# Substitutions in a minibinder against a DUF86 domain-containing protein

The minibinder covers a largely hydrophobic surface of its target, a DUF86 domain-containing protein. This surface comprises an N-terminal helix rich in phenylalanine and aliphatic side chains, together with a neighbouring loop and helix. All structures and binding effects described here are computed, not measured.

Target sequence: MPSVLSKIFSLFFAHSSKKTLSEEHKIKIRSEWRGVEELIKVGGPSSVKQAVIKADKIMGYALTNLTGLDTLAGALKVSRELFSSYKVYDDLWQAHKMRNTLVHDLNNEPSYYSLMRAVKRFRVALEDLVNGL

Starting binder, the first lead: MREELEFMLDVAGEVVRFTEELDEGGEGLSEREKKAIRNRYVEKKLPELVRVLGDELREPMRLMLQVLAKNPVTGRRSYRILKRSVKKVLEEES

Folding the sequences together gives this model.
Amino acid sequence: MPSVLSKIFSLFFAHSSKKTLSEEHKIKIRSEWRGVEELIKVGGPSSVKQAVIKADKIMGYALTNLTGLDTLAGALKVSRELFSSYKVYDDLWQAHKMRNTLVHDLNNEPSYYSLMRAVKRFRVALEDLVNGL
Amino acid sequence: MREELEFMLDVAGEVVRFTEELDEGGEGLSEREKKAIRNRYVEKKLPELVRVLGDELREPMRLMLQVLAKNPVTGRRSYRILKRSVKKVLEEES
Repeated sequence: MPSVLSKIFSLFFAHSSKKTLSEEHKIKIRSEWRGVEELIKVGGPSSVKQAVIKADKIMGYALTNLTGLDTLAGALKVSRELFSSYKVYDDLWQAHKMRNTLVHDLNNEPSYYSLMRAVKRFRVALEDLVNGL
Repeated sequence: MREELEFMLDVAGEVVRFTEELDEGGEGLSEREKKAIRNRYVEKKLPELVRVLGDELREPMRLMLQVLAKNPVTGRRSYRILKRSVKKVLEEES
């Protein structure tokens, strides 16, 4: 049932909503993404954790504006068809779950590699929505 | 599966009809008052959908109902899109 409903709602919102990312939205996303890049350039565990958190916020901004829903997780449930492949979509879910562990599990210490992978997954997904990141 | 989706279409149709009746019969109401009435109706119908379809997609269901209730023109158009979307997915499942 939920997978069928998710597909129906994805089709419904794609055809009913005229919500697209405006050029103003895209400019803001590109600008904010430079902040992610600066955090990565600094390096170190703290800066890369912040990069993951910021990337998640940017993705949430994009998807909530496209779907009208209040949260990234809610928006993701109806956004499969916005992405170039299921792999991009699933990787984005995994990146979001990684971000949740950073903010909710004070004892979790993800590897530097895992954090960098999450940022890359957010970037790949955002490139489906905004050209020229 | 089919029966649950047909129930969803029935509820969506009810929302569109309610919106048409409010538009026709609401001459003494401000736009703010009409919006409040539509919002209350959406919140009344949402639990009916959740009972049948589950609550995993509650917020998408709410947004769908809000689109259907926006005004008669948008509601009728969106209902047709919903009906086509359901039909397409059911055909893919067969």

## 1. P60Y

P60Y, in binder helix 3, is predicted to strengthen binding greatly. Proline lies against target F9 and V78; tyrosine keeps both and reaches target K77, which binder L63 now also touches. The larger ring probably covers more of this patch, and removing proline may steady the helix. This candidate becomes the current lead.

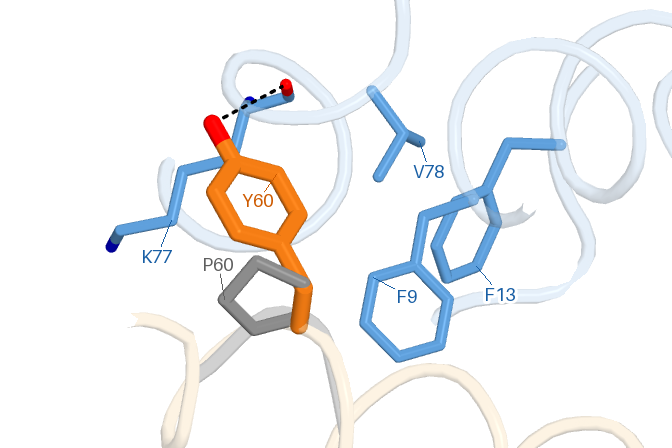
P60Y near target F9, F13, K77 and V78, with the old binder overlaid on the new pose (old side chain gray, new orange, target residues blue). These views use one predicted model apiece and draw its polar contacts as dashes; the description keeps to bonds found in a majority of the models.

## 2. L57A

With L57A in helix 3, predicted affinity is essentially unchanged. Leucine touches target P2, L5, S6 and F9, whereas alanine meets only target M1. New contacts from binder E56 and Y60 to that same methionine may offset the loss. The current lead keeps leucine.

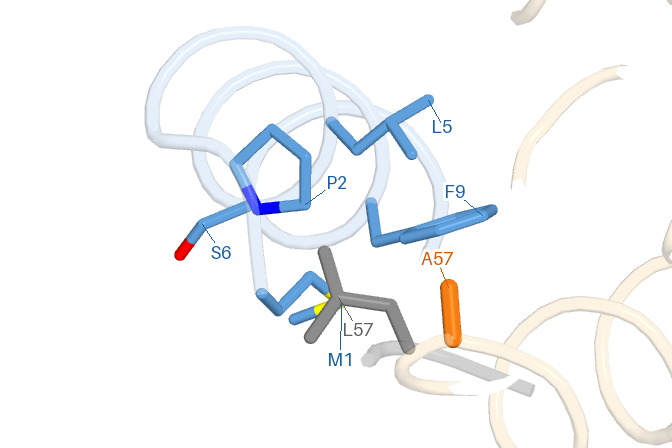
L57A beside target M1, P2, L5, S6 and F9.

## 3. E59K

E59K reverses a charge in helix 3, and predicted affinity is far lower. Glutamate grazes target K77, while lysine finds no stable partner. Binder Y60 also loses target V78, and binder L63 loses target L69 and G74. Repulsion from K77 may displace this stretch of helix. The substitution is dropped.

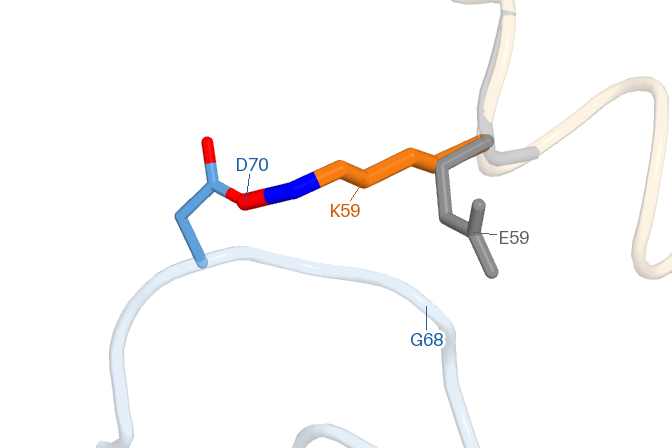
E59K with target G68 and D70, the old binder overlaid on the new pose.

## 4. K88I

K88I, in helix 4, leaves predicted binding about the same. Both side chains rest on target L11, so the more hydrophobic isoleucine finds no additional partner. The current lead stands.

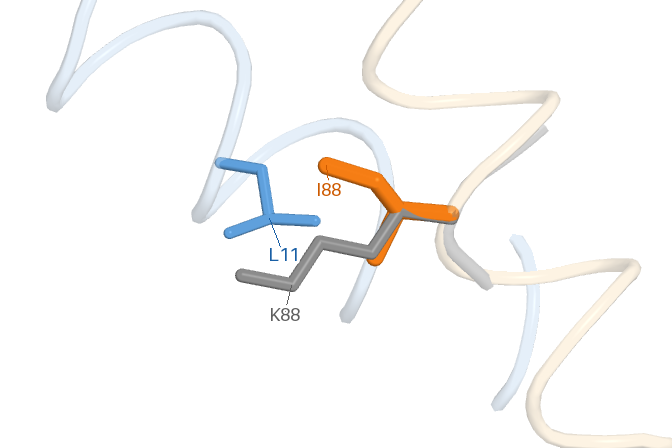
K88I next to target L11.

## 5. E93F

Near the end of helix 4, E93F makes no appreciable difference to predicted affinity. Phenylalanine keeps the contact with target V4 but gives up a salt bridge to target K7, suggesting that this ion pair contributes little. Glutamate is retained.

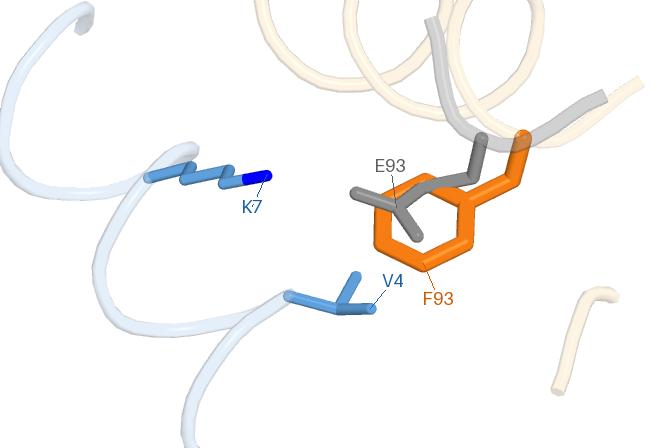
E93F with target V4 and K7.

## 6. K88A

K88A is predicted to be neutral for binding and is not kept. Alanine only brushes target L11, on which lysine rests. Together with the isoleucine result, this suggests that little depends on that contact.

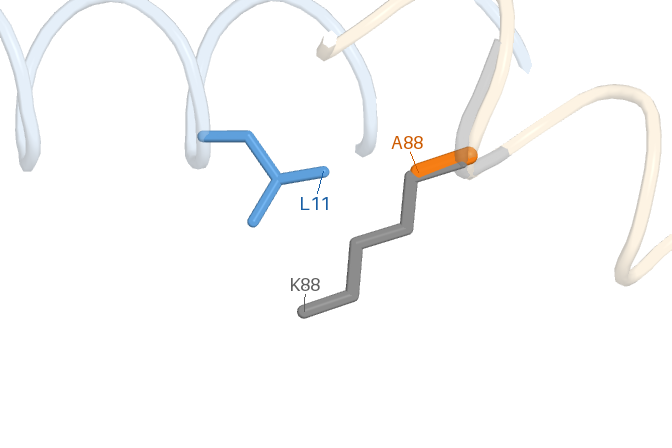
K88A next to target L11.

## 7. R58A

Predicted affinity is higher with R58A in helix 3. Neither side chain has a lasting target contact, so the effect is presumably indirect. Binder E59 gains a salt bridge to target K77, and binder E4 and M8 reach target L5 and I8, respectively. Meanwhile, binder L5 and L53 lose packing contacts, and binder R77 loses its hydrogen bond to the target H15 backbone. Removing arginine may free the adjacent glutamate to pair with the target. This candidate is the new lead.

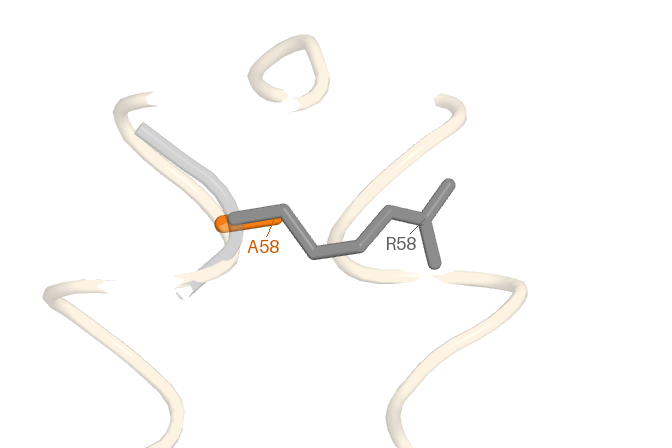
R58A, with no target residue close enough to draw.

## 8. S78A

S78A, in helix 4, has little effect on predicted binding. Serine and alanine both sit against target F12, so the hydroxyl appears dispensable. The current lead is unchanged.

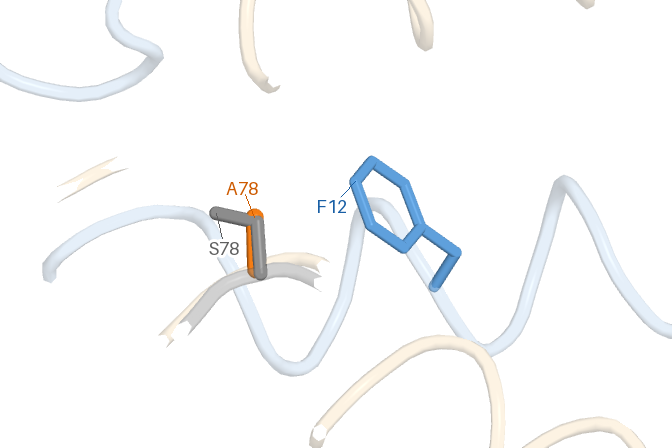
S78A against target F12.

## 9. Q66R

Q66R, in helix 3, is predicted to weaken binding. Glutamine lies along target loop residues L69 and D70 and hydrogen-bonds to the D70 backbone. Arginine trades these contacts for a salt bridge with D70, which apparently cannot replace a close fit to the loop. Glutamine stays.

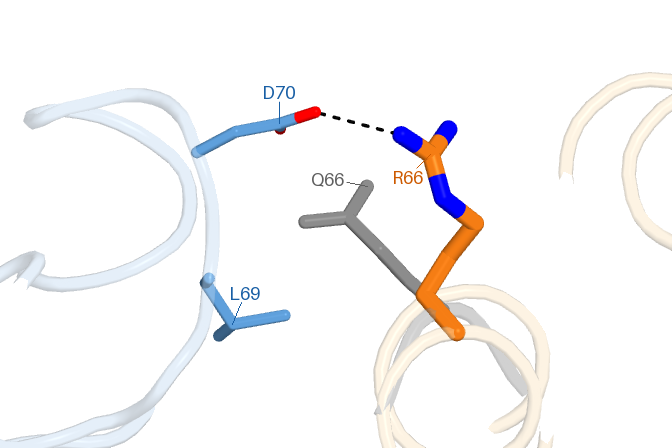
Q66R beside target L69 and D70.

## 10. M61L

Predicted affinity holds steady with M61L in helix 3. Leucine contacts target F9 as methionine does, so either hydrophobic side chain seems adequate. The current lead keeps methionine.

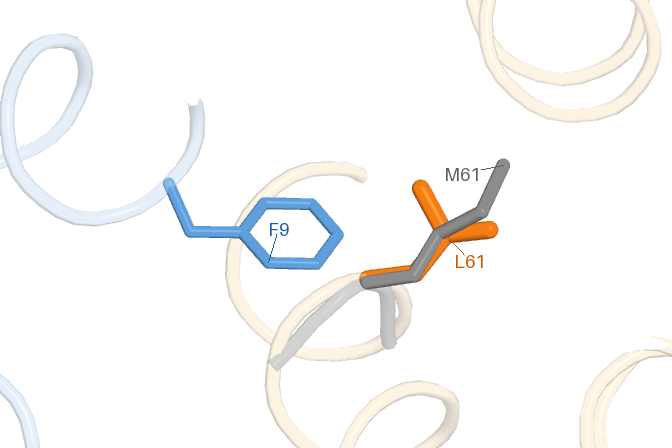
M61L against target F9.

## 11. Y60R

Y60R lowers predicted affinity. Arginine still touches target F9 and adds a hydrogen bond to target S10, but loses tyrosine's contacts with target K77 and V78. An aromatic ring probably spans this patch better than a flexible, positive side chain near a lysine. Tyrosine remains.

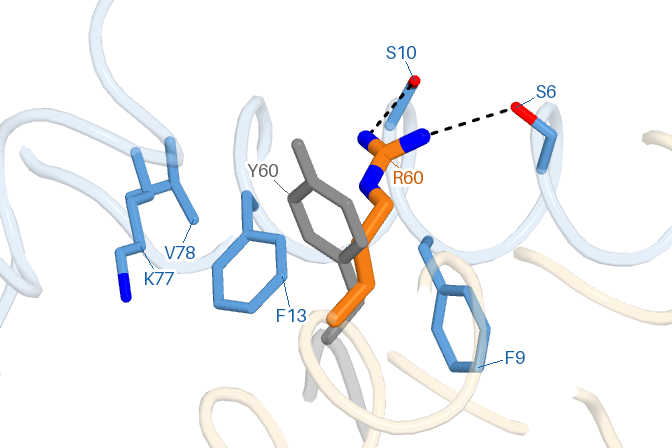
Y60R among target S6, F9, S10, F13, K77 and V78.

## 12. E93K

The charge reversal E93K leaves predicted binding much as it is. Contact with target V4 persists, the salt bridge to target K7 disappears, and binder M64 gains target F13. As with phenylalanine, the bridge looks expendable. The candidate is set aside.

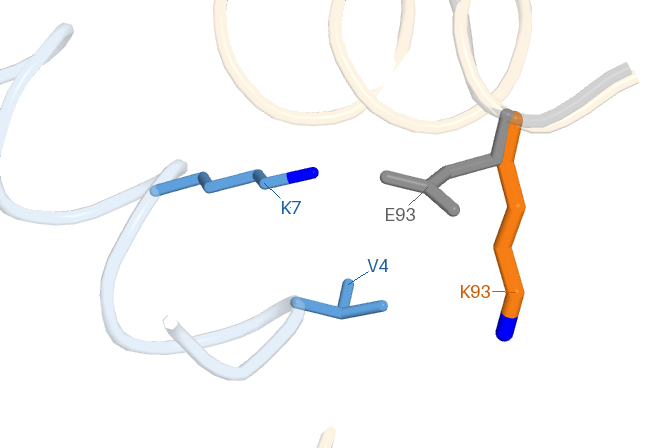
E93K with target V4 and K7.

## 13. L63F

L63F, in helix 3, is predicted to weaken binding sharply. Both residues touch target F13, L69, G74 and K77. Although binder E59 gains packing against K77, binder Q66 loses its packing and backbone hydrogen bond with target D70. The bulkier ring may wedge the helix away from the loop, and leucine is kept.

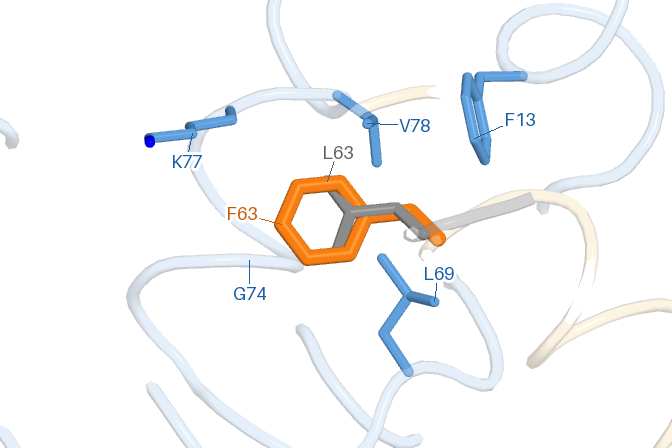
L63F surrounded by target F13, L69, G74, K77 and V78.

## 14. V67T

With V67T in helix 3, predicted affinity is lower. Valine spans target F12 and L69, but threonine keeps only F12. Binder Q66 also loses target L69 and its hydrogen bond to the D70 backbone, while binder I81 loses target S16. Since valine and threonine are similar in shape, the likely cause is a hydroxyl in a hydrophobic site. Valine stays.

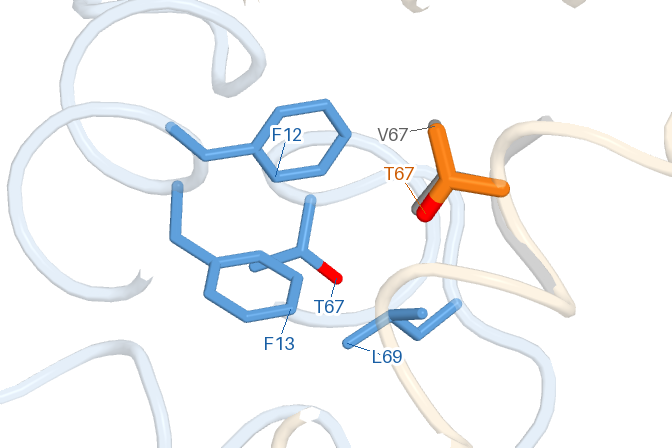
V67T near target F12, F13, T67 and L69.

## 15. D55P, L57D, S78A and L82F

This candidate combines D55P and L57D in helix 3 with S78A and L82F in helix 4, and is predicted to strengthen binding. Binder position 55 has no persistent target contact before or after. Aspartate at 57 keeps target L5 and F9 but loses S6, alanine at 78 stays on target F12, and phenylalanine at 82 adds target I8 to F12.

Binder R77 and S85 gain hydrogen bonds to the target backbone at H15 and F12, respectively, while binder E4, M8 and M64 shed some packing. The new ring may seat helix 4 better, and proline may suit the start of helix 3, but no single substitution can be credited. S78A alone is predicted to be neutral. All four pass into the current lead.

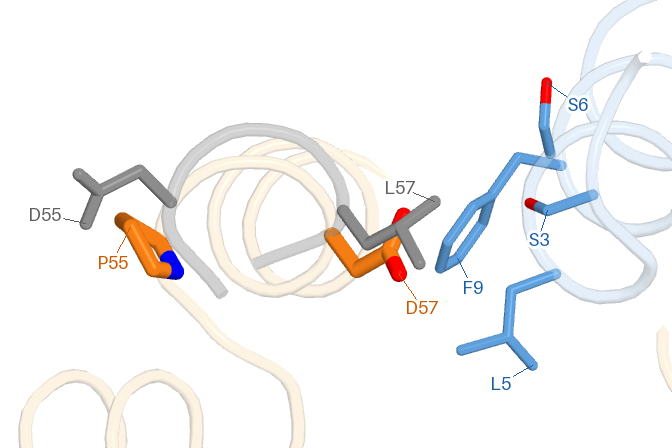
L57D and D55P with target S3, L5, S6 and F9.

## 16. D57G

D57G yields about the same predicted affinity and is not adopted. Aspartate rests on target L5 and F9, whereas glycine merely skims target M1 and F9. Binder S85 loses its hydrogen bond, but binder E56 gains one to the target M1 backbone. As with alanine here, contacts at the target's N-terminus may compensate.

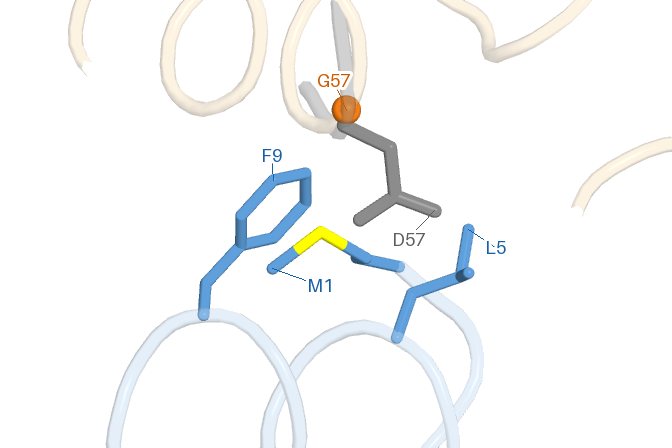
D57G near target M1, L5 and F9.

## What this target wants from a binder

Candidate 15 is the best design overall, with far higher predicted affinity than the start. It carries D55P, L57D, R58A, P60Y, S78A and L82F.

Final sequence: MREELEFMLDVAGEVVRFTEELDEGGEGLSEREKKAIRNRYVEKKLPELVRVLGPEDAEYMRLMLQVLAKNPVTGRRAYRIFKRSVKKVLEEES

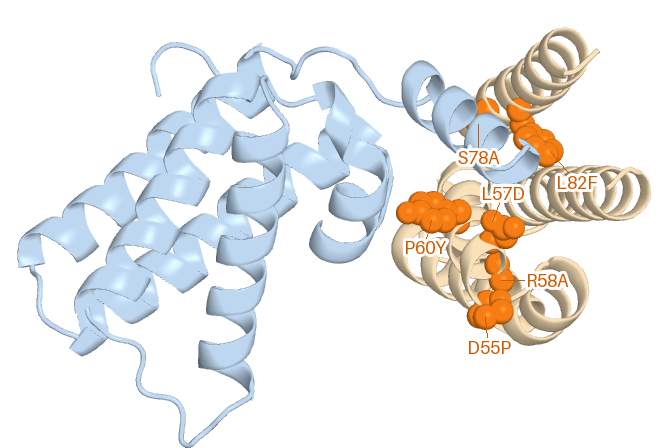
The final complex, with the target pale blue, the binder pale orange and side chains that differ from the start as orange spheres.

The predictions favor a close-fitting hydrophobic face on binder helix 3: tyrosine at 60 across target F9, K77 and V78, leucine at 63 against target F13 and L69, and nonpolar valine at 67 on target F12 and L69. Beside these, they favor glutamate at 59 facing target K77, alanine over arginine at 58, and glutamine at 66 bonding to the target D70 backbone. On helix 4, binder A78, I81, F82, V86 and V89 cover the surface around target I8 and F12, although F82 is supported only as part of a combination.

The changes to avoid, by prediction, are positive charge at binder positions 59, 60 or 66, aromatic bulk at 63 and a hydroxyl at 67. Positions 57, 61, 78, 88 and 93 tolerate the single substitutions tried, with no predicted gain.